# Fitting a nanobody to an antibiotic biosynthesis monooxygenase

The nanobody covers a surface where helices meet a β-sheet on an antibiotic biosynthesis monooxygenase from Actinomycetes. A hydrophobic pocket lies between helices and strands, and acidic loops flank it. No experiment stands behind what follows: both the structures and the effects on binding are computed predictions.

Target sequence: MILVVFRSRFSEQYDHEYETTEDYLAKKVRAVYGDDLVQVKNYETEDGERLALVWWRDPETLARWRADVEHHNAQQQGKEKWYAFYELTVAEVIRTSSTLEPEAYPAP

Starting nanobody: EVQLVESGGGLVQAGGSLRLFCAASGFTVKYFGLAWLRQAPGKRREWVADIMIGGKTGYADSVKDRFTISRDNAKNTVSLQMNSLKPEDTAIYFCARHRGPRPLLPSDDDNKYDYWGQGTQVTVSS

Residues are numbered sequentially along each chain, without an antibody scheme. CDR1 lies against the target's Glu44–Gly48 stretch, CDR2 covers its Phe10–His16 stretch, and CDR3 reaches the pocket lined by its Val29, Leu37, Val40, Val54 and Trp65. Each variant is made from, and compared with, the current lead, initially the starting nanobody.

## CDR3 and the neighbouring loops

R97F underperforms in silico. The binder's Arg97 forms a salt bridge with target Glu44, which phenylalanine cannot do, and the variant has no reliably modelled binding position. The lost charge pairing is a plausible cause.

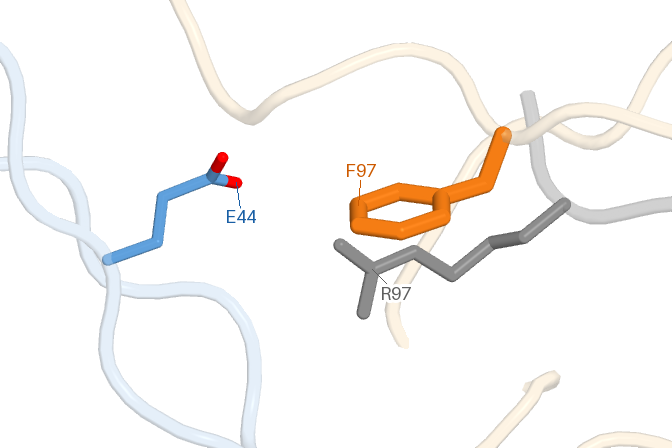
R97F beside target Glu44, with the old side chain in gray, the new one in orange and the target in blue. Only one of the repeated predictions is pictured each time, with dashes for its possible hydrogen bonds; the description keeps to bonds found in a majority of the models.

D50K/G54I/L104D/S107F is predicted to be severely damaging and yields no dependable complex. In the current lead, Asp50 and Ser107 hydrogen-bond to target His16 and Asp23 respectively, Gly54 grazes target Glu12, and Leu104 occupies the pocket. Burying a carboxylate there is probably costly, although any of these replacements could contribute.

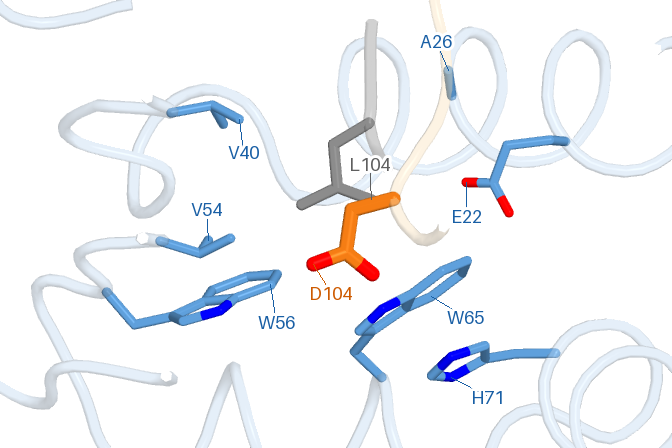
L104D overlaid on the earlier pose, among target Val40, Val54, Trp56 and Trp65.

With F32K/R99K/P101I/R102Q, the modelled interaction gets much weaker. The binder's Phe32 originally rests on target Glu44 and Gly48, and its Pro101 on target Phe10, Tyr14 and Tyr18. Its Arg102 pairs with target Glu44, while its Arg99 hardly engages. The variant cannot be placed with confidence, so altered packing and lost charge cannot be told apart.

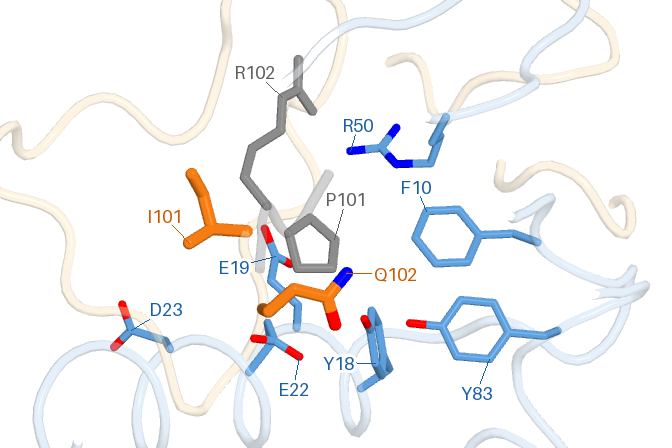
R102Q and P101I overlaid on the earlier pose, near target Phe10, Tyr18, Glu22 and Arg50.

G100E/P101N is far less likely to bind, by the model, and its placement is uncertain. The binder's Gly100 only brushes target Tyr14 and Arg50, but it adjoins the proline that lies against the target's aromatic rings. Polar side chains may suit this part of the loop poorly.

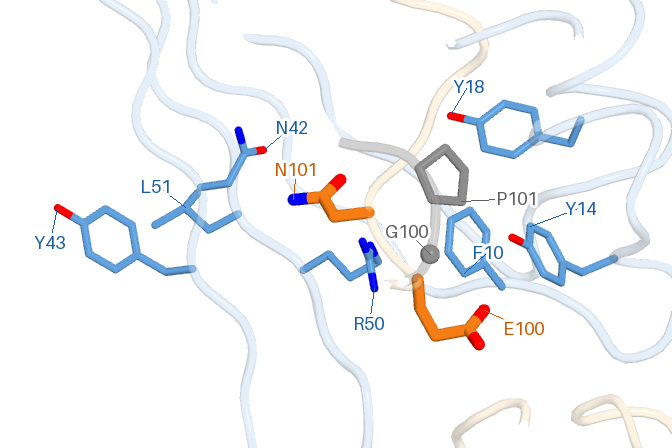
G100E/P101N overlaid on the earlier pose, with target Phe10, Tyr14, Tyr18 and Arg50.

## CDR2 and the loop around target Tyr14

M52R is predicted to be damaging. The binder's Met52 lies across target Tyr14, Asp15 and His16, whereas arginine gives no trustworthy arrangement. Despite the nearby aspartate, this patch seems to prefer nonpolar coverage to a positive charge.

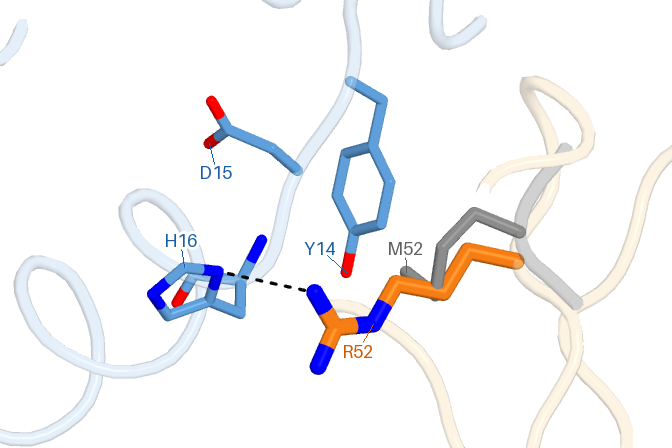
M52R beside target Tyr14, Asp15 and His16.

I53N is predicted to be tolerated, without displacing the current lead. The binder trades isoleucine's packing against target Phe10 and Tyr14 for hydrogen bonds to the backbone of target Phe10 and Ser11. Contacts grow around target His16 and thin out along CDR1, apparently an even exchange.

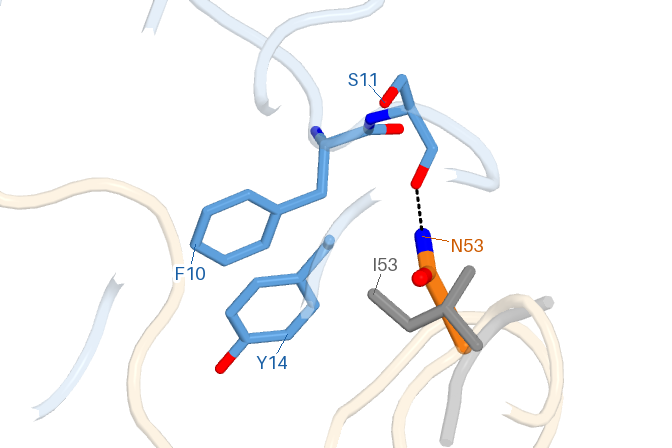
I53N with target Phe10, Ser11 and Tyr14.

## Between the helix and the sheet

G26R/F32V/D50P/P106E underperforms badly in silico, with no convincing complex. The binder's Gly26 only skims target Glu46, but the variant also removes the Phe32 ring and the Asp50 side chain that bonds to target His16. Binder Pro106, which lies against target Ala26, Lys27 and Arg30, becomes acidic. Any attraction to those basic neighbours is evidently too little to rescue the combination.

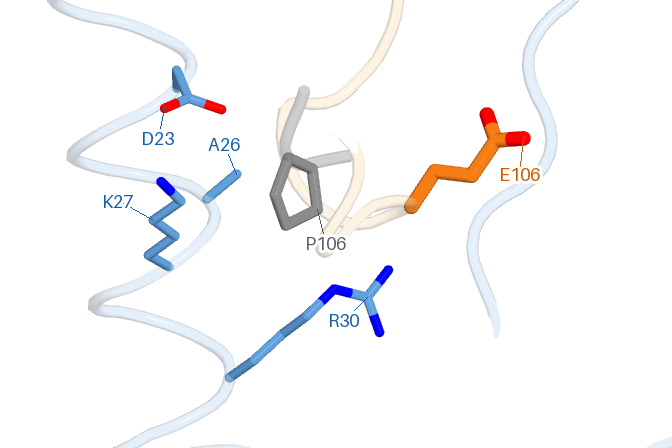
P106E overlaid on the earlier pose, facing target Asp23, Ala26, Lys27 and Arg30.

G100E alone makes the modelled interaction much weaker and leaves the binding position unresolved. Because the binder's Gly100 has so little contact, lost packing explains little. The loop may need glycine's small size or backbone freedom, and this replacement could by itself account for the G100E/P101N result.

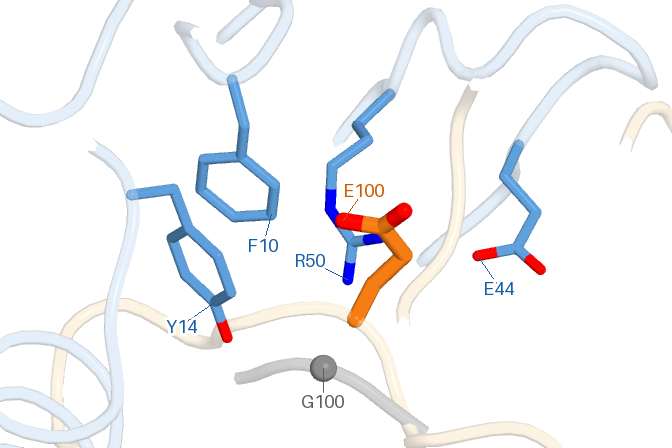
G100E overlaid on the earlier pose, near target Phe10, Tyr14, Glu44 and Arg50.

By the model, R97G/P106V is much less likely to bind. It removes the salt bridge to target Glu44 and changes the proline on the helix, and no reliable geometry emerges. This agrees with R97F, though the valine's share is unknown.

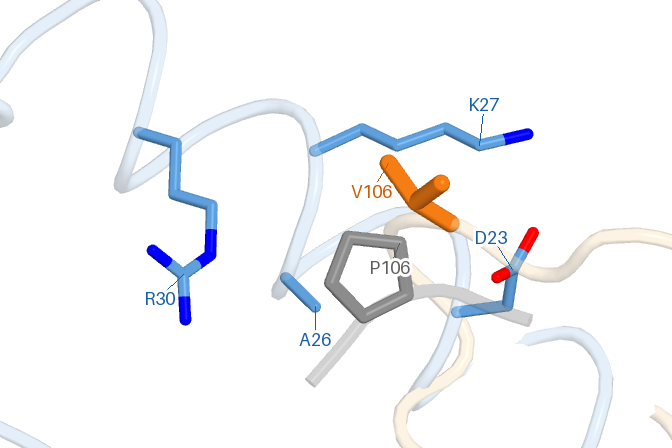
P106V overlaid on the earlier pose, beside target Asp23, Ala26, Lys27 and Arg30.

## The CDR3 tip and the pocket

T28I/P103F outperforms the starting nanobody in silico and becomes the current lead. Binder Ile28 keeps the backbone hydrogen bond to target Glu46 and adds packing against target Asp47. Binder Phe103 retains proline's contacts with target Phe6 and Ala52, reaches target Val54, and bonds through its backbone to target Asn42. Fuller packing may outweigh the loss of the binder's Asp50 hydrogen bond and Arg102 salt bridge, but neither replacement can be credited alone.

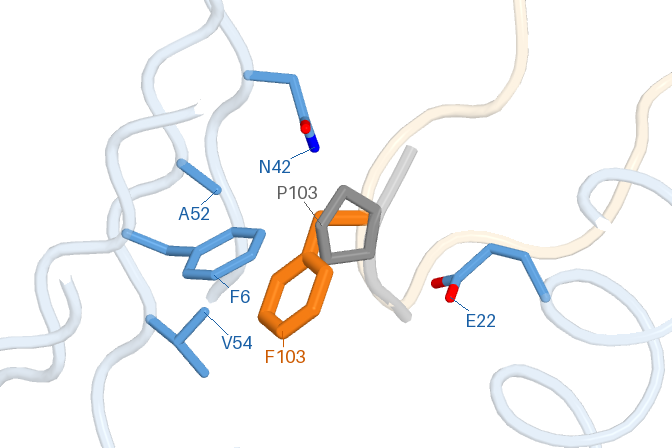
P103F among target Phe6, Asn42, Ala52 and Val54.

M52F/G58Y/L104G/L105Q is predicted to be advantageous, and all its replacements are carried forward. Where the current lead's Met52 covers only target Tyr14, Phe52 also reaches target Asp15, His16 and Glu19. Binder Tyr58 adds a ring against target His16, where glycine had no lasting contact. At the CDR3 tip, Gly104 and Gln105 give up the leucines' packing in the pocket. The nanobody shifts, and its Lys56 forms a salt bridge with target Asp15. Broader CDR2 coverage and a less crowded tip could both help.

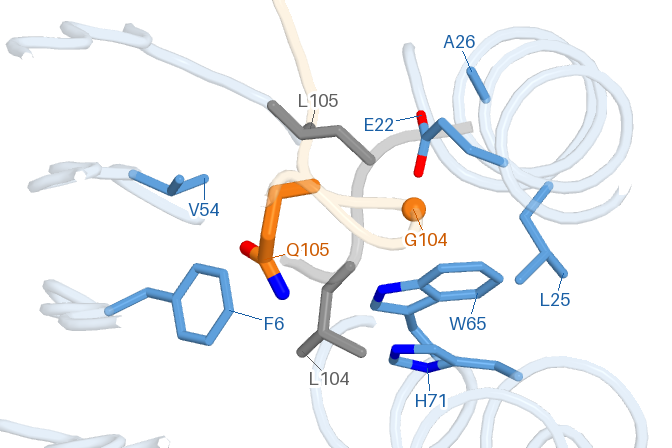
L104G and L105Q near target Phe6, Glu22, Val54 and Trp65, with the previous binder overlaid on the new pose.

With R102M, the modelled interaction gets stronger, making this variant the current lead. The binder's Arg102, by now paired with target Glu19, gives way to a methionine resting on target Asn42. The nanobody moves again, bringing its Pro101 against target Tyr14 and Glu22. A flexible, nonpolar side chain seems to seat the loop better here, even at the price of a salt bridge.

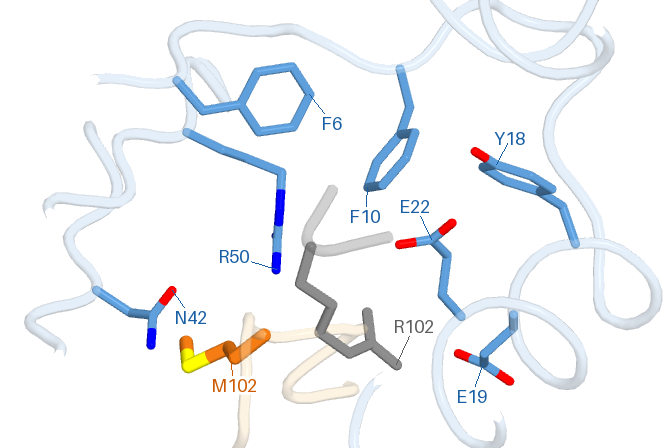
R102M with target Tyr18, Glu19, Glu22, Asn42 and Arg50.

F103V/G104D underperforms in silico. The current lead's Phe103 fills the pocket against target Val29, Leu37, Val40, Val54 and Trp65. In the repositioned variant, valine meets target Tyr83 instead. Binder Asp104 gains a salt bridge with target Lys79, which apparently does not make up for the lost pocket packing.

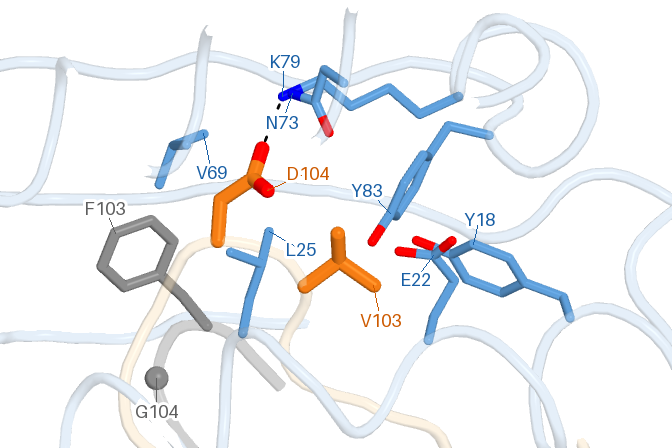
F103V/G104D near target Val69, Lys79 and Tyr83, with the previous binder overlaid on the new pose.

G104L, which restores the starting residue, is predicted to be severely damaging. Glycine offers only a backbone hydrogen bond to target Arg30. Leucine keeps it and adds packing against target Val29, Val40 and Val54, but binder Phe103 then leaves target Val29, Leu37 and Val40 for Phe6 and Ala52. The two side chains appear to compete for one pocket, so a residue can gain contacts at its neighbour's expense.

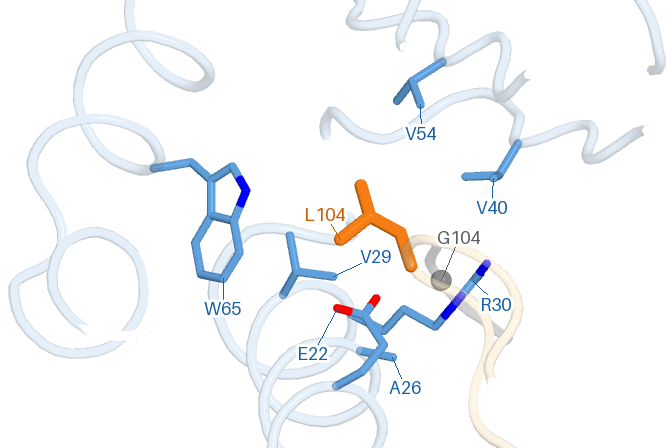
G104L among target Val29, Arg30, Val40, Val54 and Trp65.

## The flanking loops and the pocket rim

N111D/D114N leaves predicted binding essentially unchanged and is not kept. Binder position 111 makes no persistent contact in either form. Asn114 removes a binder charge that sits close to the like charge of target Glu44, suggesting that this repulsion costs little.

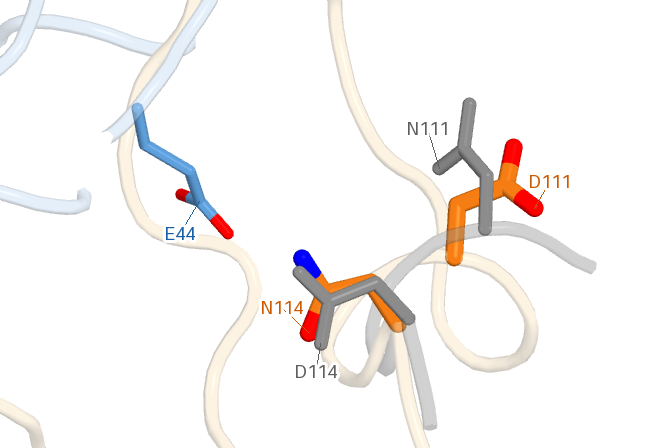
N111D/D114N shown with target Glu44.

F52P/Y58L is less likely to bind, by the model. Binder Pro52 scarcely reaches the patch that phenylalanine covers, and Leu58 touches target His16 without the hydrogen bond that tyrosine makes in the current lead. The salt bridge from binder Lys56 to target Asp15 also disappears. The aromatic pair seems useful, although their separate contributions are unresolved.

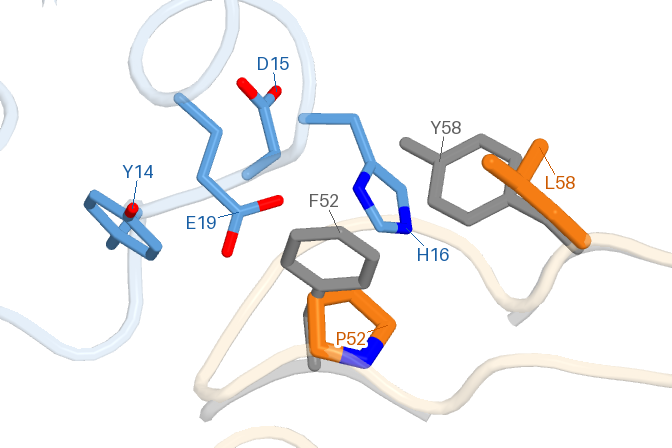
F52P/Y58L against target Tyr14, Asp15, His16 and Glu19.

F27R is predicted to be tolerated, and the current lead stands. The binder's Phe27 rests on target Glu46, while arginine finds no steady partner. Binder Ile28 and Tyr31 also lose contacts as Pro101 gains some on the helix, so this edge of the interface appears forgiving.

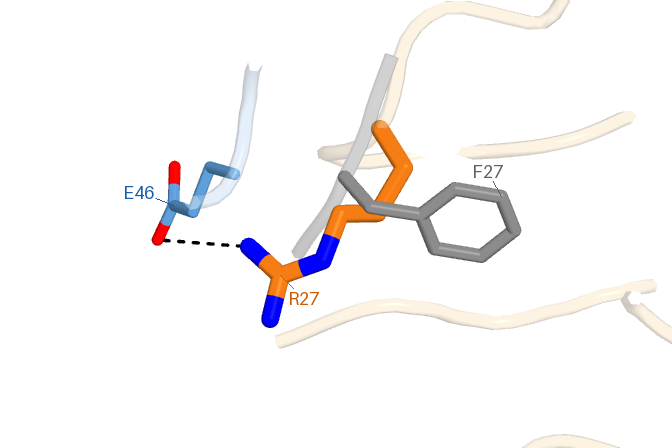
F27R near target Glu46.

D109G/D114N performs on a par with the current lead in silico and is not adopted. Binder position 109 stays without regular contact, while Asn114 now hydrogen-bonds to target Glu44. Even turning a repulsion into a hydrogen bond brings no clear predicted gain in this pair.

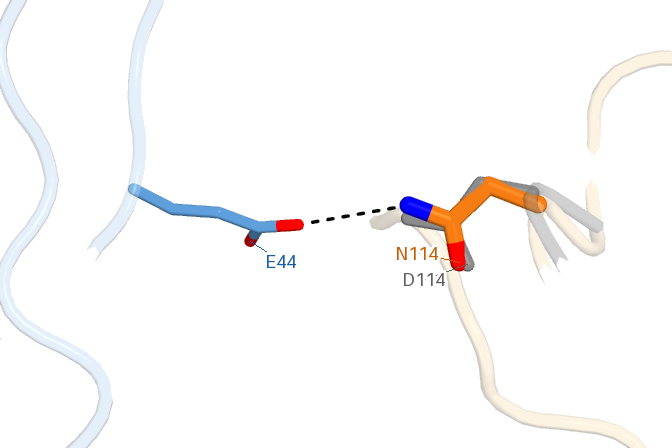
D114N beside target Glu44.

With F103W/P106R, the modelled interaction holds steady, and the current lead is retained. Binder Trp103 keeps contact with target Trp65 and the backbone bond to target Asn42, while leaning toward target Leu25, Ala26 and Ala52. Binder Arg106 lies against the like-charged target Arg30, and binder Ser107 loses its hydrogen bonds to target Asp23. The pocket seems to accept a larger ring, though gains and losses may be cancelling.

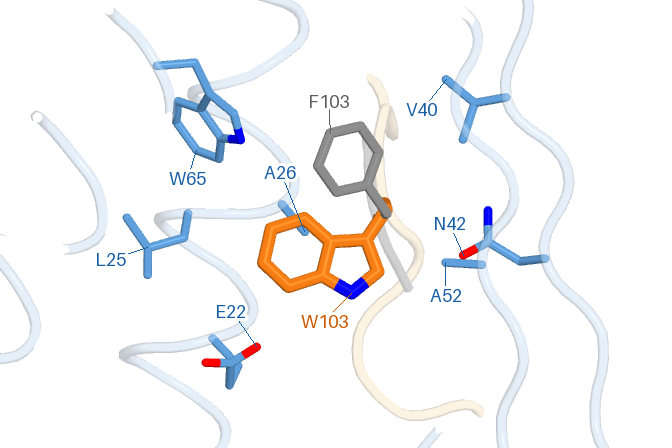
F103W among target Leu25, Ala26, Asn42, Ala52 and Trp65.

## The interface as a whole

The best design overall carries T28I/M52F/G58Y/R102M/P103F/L104G/L105Q. It far outperforms the starting nanobody in silico, and its interface is predicted with moderate confidence.

Final nanobody: EVQLVESGGGLVQAGGSLRLFCAASGFIVKYFGLAWLRQAPGKRREWVADIFIGGKTYYADSVKDRFTISRDNAKNTVSLQMNSLKPEDTAIYFCARHRGPMFGQPSDDDNKYDYWGQGTQVTVSS

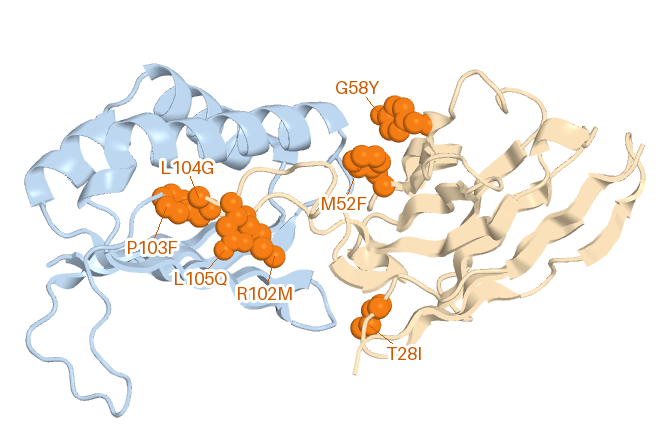
The final complex, with the target in pale blue, the binder in pale orange and side chains that differ from the start as orange spheres.

For the target's hydrophobic pocket, the predictions favor one large aromatic side chain at binder position 103, with glycine at 104 leaving it room. Just before them, they favor Gly100 and methionine over arginine at 102. Binder Pro101 meets the target's aromatic patch, and Pro106 and Ser107 follow the helix, although none of these three is tested alone.

On the flanks, the predictions favor binder Arg97 opposite target Glu44, and aromatic rings at binder positions 52 and 58, taken together, over target Tyr14–His16. Binder positions 27, 53, 109, 111 and 114 accept the replacements tried. The changes to avoid are glutamate at 100, arginine at 52, loss of the charge at 97, and a leucine at 104 that competes with the ring in the pocket.